Scientist: Which surface of the target does this binder cover? The target is a TlpA family protein disulfide reductase from Sphingomonadaceae, and the design is a 79-residue minibinder.

Target sequence: MAAPSSAANAGESASTGETAGSPDRSHKGSLLPDLTFHDGSGKVLRTAELKGKPVLINLWATWCGPCVAEMPKLDALAAKGAIRVVTISQDSGAAEKVAAFLKARSVKNLEPWLDPEGTAAGQWQVSTLPASIYYDANGREIWRMNGGMDWTGAQATQLLAEQ

Starting binder: MPERIYSNIIRLPDGSRLRIEVFRYKDEDGEYRYLLKIYKVRGRKIIRVYTYNVYFYADDYEEVLKDAKMIVMFVIAEQ

Colleague: It covers a patch made mostly of loops, around the target's W63, Q90 to S92, E117, G118 and S127 to L129, with K97 on an adjoining helix. All structures and binding effects here are computed by a model, not measured.

Scientist: What does E to Q at position 78, in the binder's helix, do?

Colleague: That variant ranks better and becomes the current lead. The glutamate only grazes the target's S127, whereas glutamine hydrogen-bonds to the S127 backbone and rests against S127 and T128. Its amide can donate a hydrogen bond, which may suit this loop. The pose also shifts, bringing the binder's K66 and M70 into contact with the target's S92.

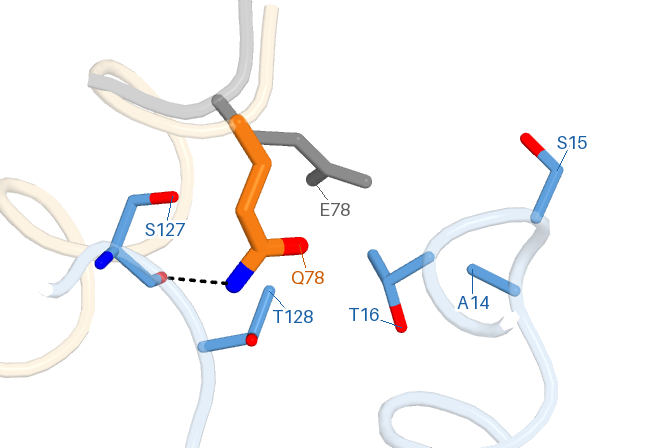
E to Q at position 78, with the old side chain gray, the new one orange and target residues, including S127 and T128, blue. The close-ups each come from a single predicted structure, whose polar contacts are dashed; the text counts only contacts that most of the models share.

Scientist: And F to Y at position 74, a helical turn away?

Colleague: It ranks about the same, so F74 stays. Both rings lie against the target's W63, Q90, A121, S127 and L129. The hydroxyl adds a hydrogen bond to Q90, but in the shifted pose the binder's M70 trades S92 and E117 for Q90. The gains and losses may cancel.

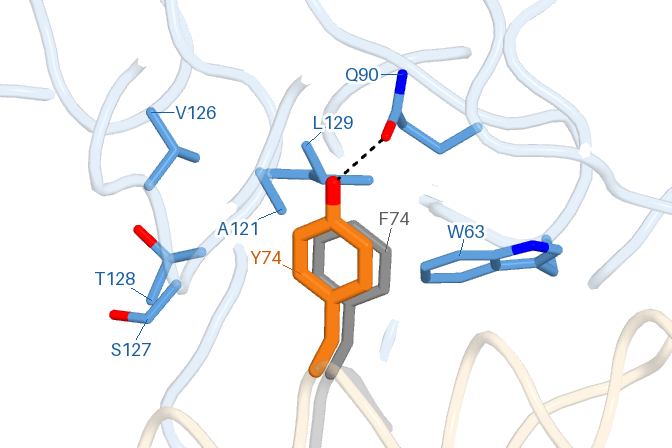
F to Y at position 74, with target residues including W63, Q90, A121 and L129.

Scientist: What about E to D at position 63 of the binder's helix?

Colleague: This is a better predicted binder, and the mutation is carried forward. Both acids hydrogen-bond to the backbone of the target's A94. With a shift in pose, aspartate also nestles against G93 and A94 and forms a salt bridge with K97. The shorter side chain seems to place the same charge more usefully.

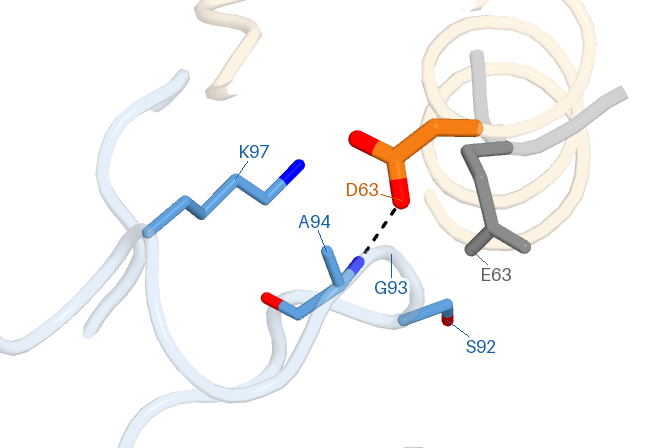
E to D at position 63, with the target's S92, G93, A94 and K97.

Scientist: How does F to Q at position 74 fare?

Colleague: It ranks far worse than the current lead. Phenylalanine sits against the target's W63, Q90, S127 and L129, while the glutamine variant has no reliable pose. A flexible polar side chain probably cannot replace that broad nonpolar face.

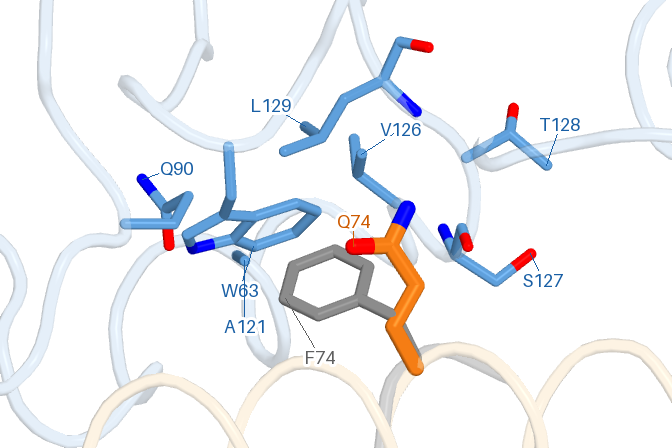
F to Q at position 74, overlaid on the earlier design's pose, with the target's W63, Q90, S127 and L129.

Scientist: What happens with M to E at position 70, also in the helix?

Colleague: The variant is a far poorer predicted binder. Methionine lies against the target's S92, E117 and G118. In a different pose, glutamate touches W63 and hydrogen-bonds to S92, but sits close to the negative D91. An acid is plausibly unwelcome near either E117 or D91, despite the new hydrogen bonds.

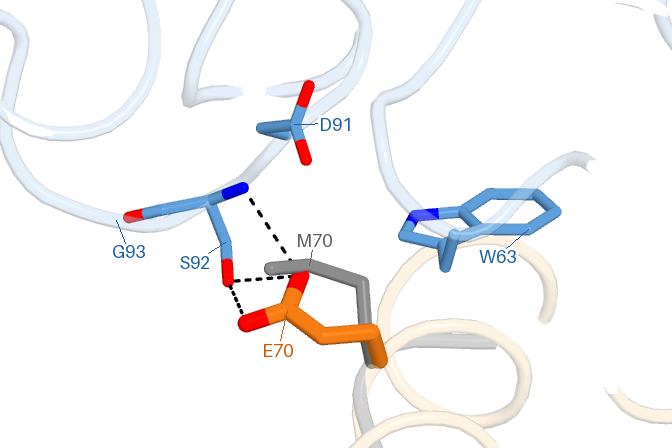
M to E at position 70, with the old binder overlaid on the new pose beside the target's W63, D91, S92 and G93.

Scientist: And F to L at position 74?

Colleague: That ranks far worse. Leucine keeps the target's W63, S127 and L129 but no longer reaches Q90. As the pose shifts, the binder's Y55 loses K97, Y57 loses E96, and D63 loses its hydrogen bond to A94. Hydrophobicity alone appears insufficient here without the ring's size and flat shape.

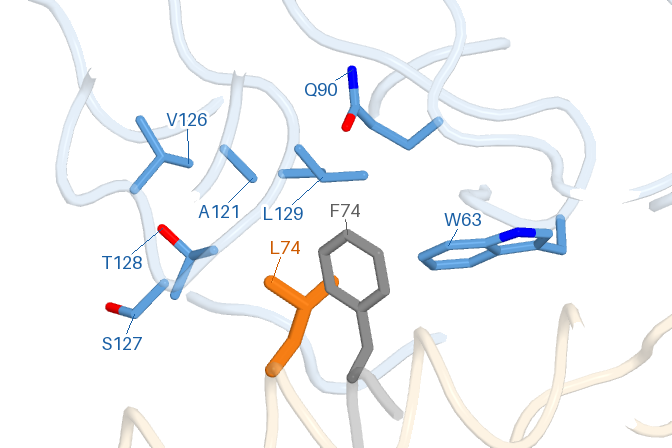
F to L at position 74, with target residues including W63, Q90, S127 and L129.

Scientist: What comes of Q to F at position 78?

Colleague: It gives a much poorer predicted binder, which cannot be placed on the target with confidence. A phenylalanine side chain cannot make glutamine's hydrogen bond to the target's S127 backbone, and it may be too bulky beside T128.

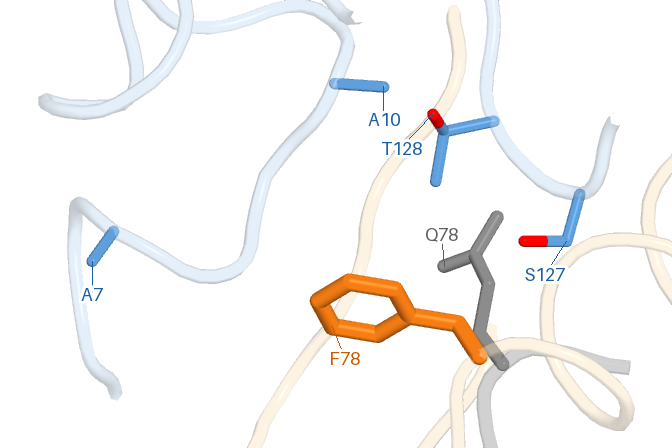
Q to F at position 78, with target residues including S127 and T128.

Scientist: Suppose Y to K at position 57, in a binder loop, comes with K to L at position 66, in the helix?

Colleague: The pair ranks worse and is dropped. Y57 leans on the target's E96, K97 and A100, while lysine there finds no lasting contact. K66 rests on the target's G93, while leucine only brushes S92 and G93. Elsewhere, the binder's Y50 gains A14, but D63, D67 and M70 lose packing against A94, D91 and S92, respectively. Losing the tyrosine's surface may matter, though either mutation could be responsible.

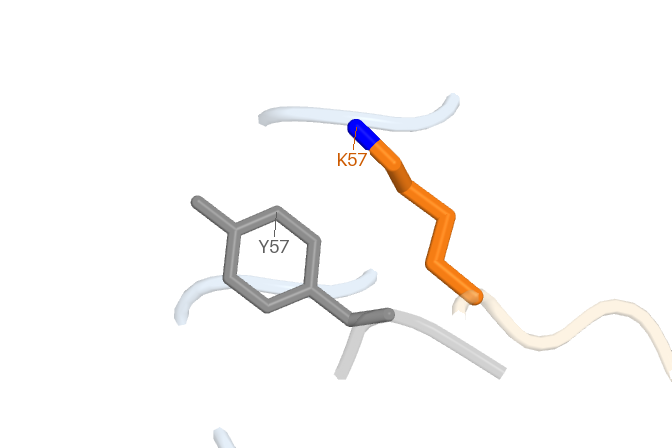
Y to K at position 57, with the old binder overlaid on the new pose and no target residue near enough to draw.

Scientist: What about N to Y at position 53, in the binder's fourth strand?

Colleague: The ranking is essentially unchanged, and N53 stays. Either side chain only skims the target's W63, so the added ring apparently has little to engage.

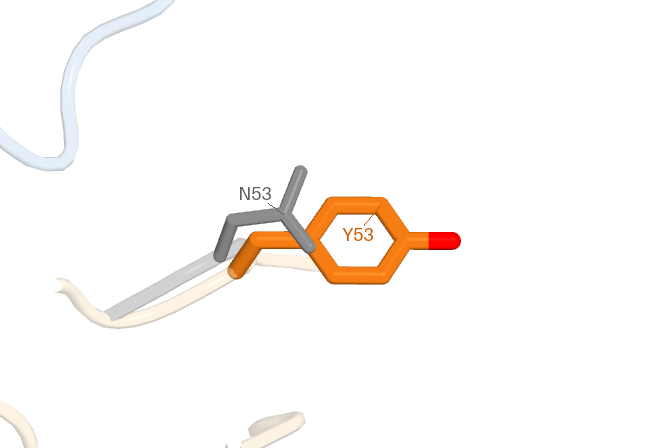
N to Y at position 53, with no target residue near enough to draw.

Scientist: How about Y to P at position 55, in the loop, together with A to V at position 68, in the helix?

Colleague: This variant ranks better and becomes the current lead. Y55 contacts the target's T62, K97 and F101, whereas proline sits against T62 and W63 and its backbone hydrogen-bonds to K97. The pose shifts, so the binder's D67 gains packing against S92 and D63 gives up its hydrogen bond to A94. Neither residue at position 68 keeps a target contact. Proline may stiffen the loop and valine may alter the binder's own packing, but their effects cannot be separated.

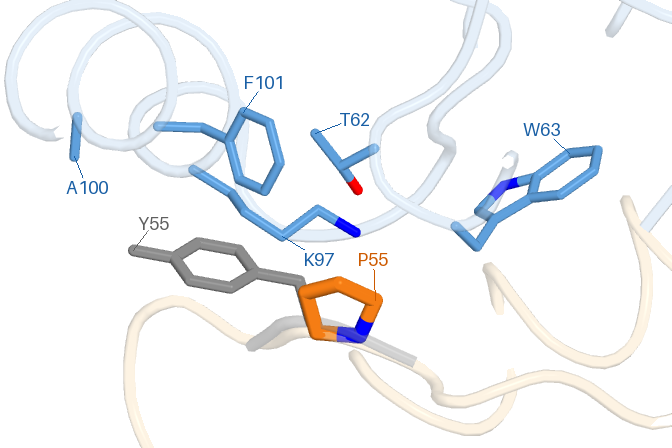
Y to P at position 55, with the target's T62, W63, K97, A100 and F101.

Scientist: And F to D at position 56, in the same loop, with Q to H at position 78?

Colleague: Together they make a poorer predicted binder. Position 56 hardly reaches the target's K97 either way. Histidine still touches T128 and hydrogen-bonds to S127, but lacks glutamine's bond to the backbone. In the shifted pose, the binder's D63 regains its A94 hydrogen bond and K97 salt bridge, while P55 loses its bond to K97, and D67 and A77 lose packing against S92 and S127. The losses seem to outweigh the gains, though neither mutation can be blamed alone.

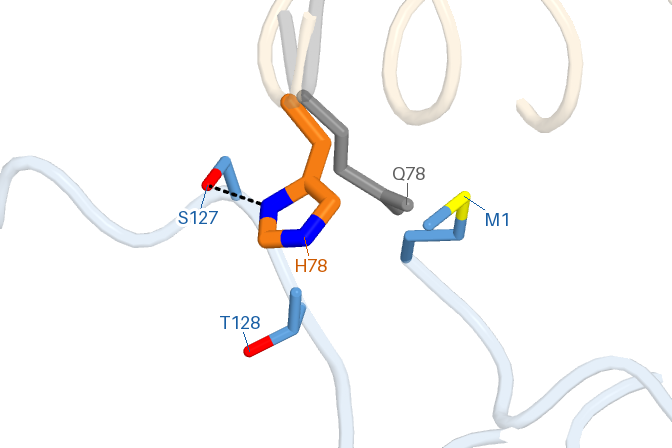
Q to H at position 78, with the old binder overlaid on the new pose near the target's S127 and T128.

Scientist: Where does M to Y at position 70 land?

Colleague: It ranks far worse, and no dependable pose emerges. Methionine can bend to fit along the target's S92, E117 and G118, where a rigid, wider ring probably lacks room.

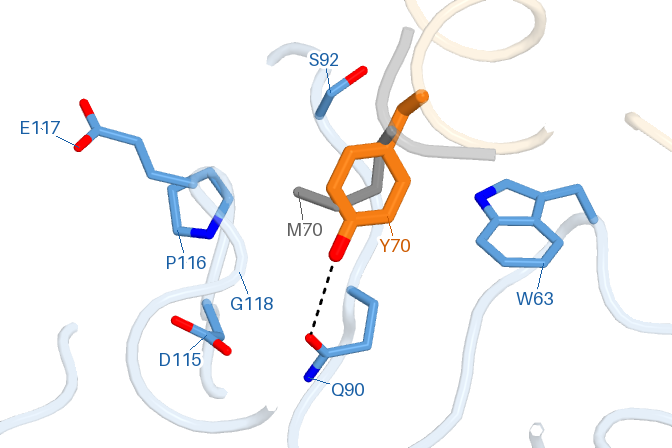
M to Y at position 70, with target residues including Q90, S92, E117 and G118.

Scientist: What about F to N at position 74 plus Q to K at position 78?

Colleague: That is a far poorer predicted binder, with no trustworthy placement. It gives up both the ring against the target's W63 and L129 and the amide bonded to the S127 backbone. The other variants at position 74 suggest that losing the ring could suffice, but this pair does not isolate it.

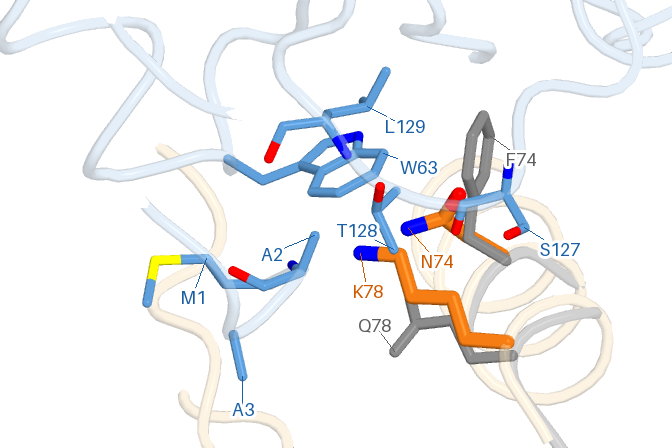
F to N at position 74 and Q to K at position 78, overlaid on the earlier design's pose, with the target's W63, S127, T128 and L129.

Scientist: How does I to F at position 71, in the helix, turn out?

Colleague: The variant ranks much worse. Isoleucine rests against the target's W63, and with phenylalanine the pose is too uncertain to read contacts from. The larger side chain may crowd the tryptophan.

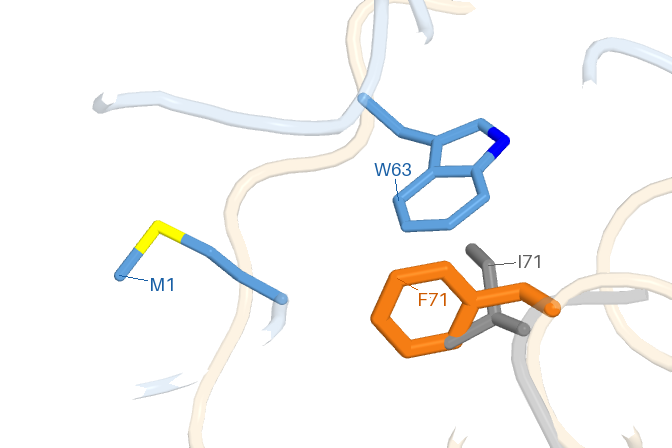
I to F at position 71, overlaid on the earlier design's pose, with the target's M1 and W63.

Scientist: And D to Y at position 63?

Colleague: It ranks worse. Both residues touch the target's G93 and A94, so their own contacts do not explain the difference. The pose shifts, however, costing the binder's P55 its hydrogen bond to K97, and D67 and M70 their packing against S92. The larger ring may nudge the binder out of place.

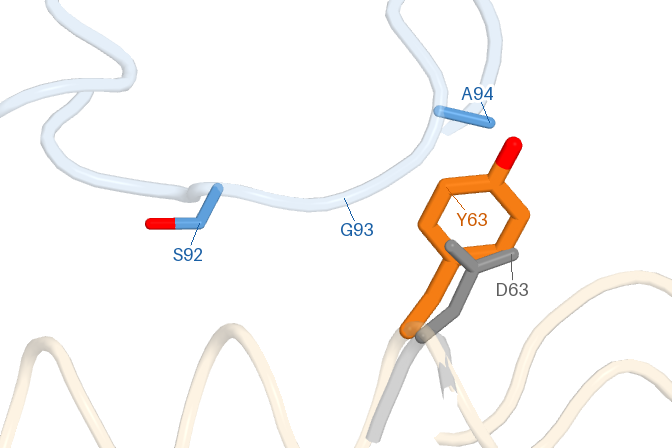
D to Y at position 63, with the old binder overlaid on the new pose beside the target's S92, G93 and A94.

Scientist: Which design is best overall?

Colleague: The one combining Y to P at position 55, E to D at position 63, A to V at position 68 and E to Q at position 78. It ranks far better than the start, and its interface is predicted with confidence.

Final binder: MPERIYSNIIRLPDGSRLRIEVFRYKDEDGEYRYLLKIYKVRGRKIIRVYTYNVPFYADDYEDVLKDVKMIVMFVIAQQ

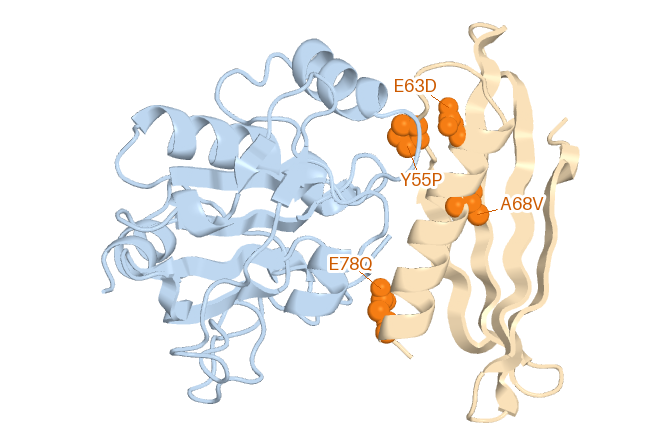
The whole final complex, with the target pale blue, the binder pale orange and side chains that differ from the start as orange spheres.

Scientist: So what does this target want from a binder?

Colleague: The predictions favor nonpolar packing around the target's W63, supplied by the binder's Y52, P55, I71 and F74. Position 74 calls for an aromatic ring, either F or Y. Nearby, they favor compact isoleucine at 71, flexible, uncharged methionine at 70, and glutamine at 78 to bond with the target's S127 backbone.

Along the target's S92 to A94 loop, they favor a short aspartate at binder position 63, although in the final design it is D67, never varied here, that forms the salt bridge with the target's K97. The binder's P55 backbone and Y57 ring also engage K97, but the evidence for both comes from paired mutations.

The substitutions to avoid, on these predictions, are leucine or a nonaromatic polar residue at 74, an acid at 70, and bulky rings at 63, 70, 71 or 78.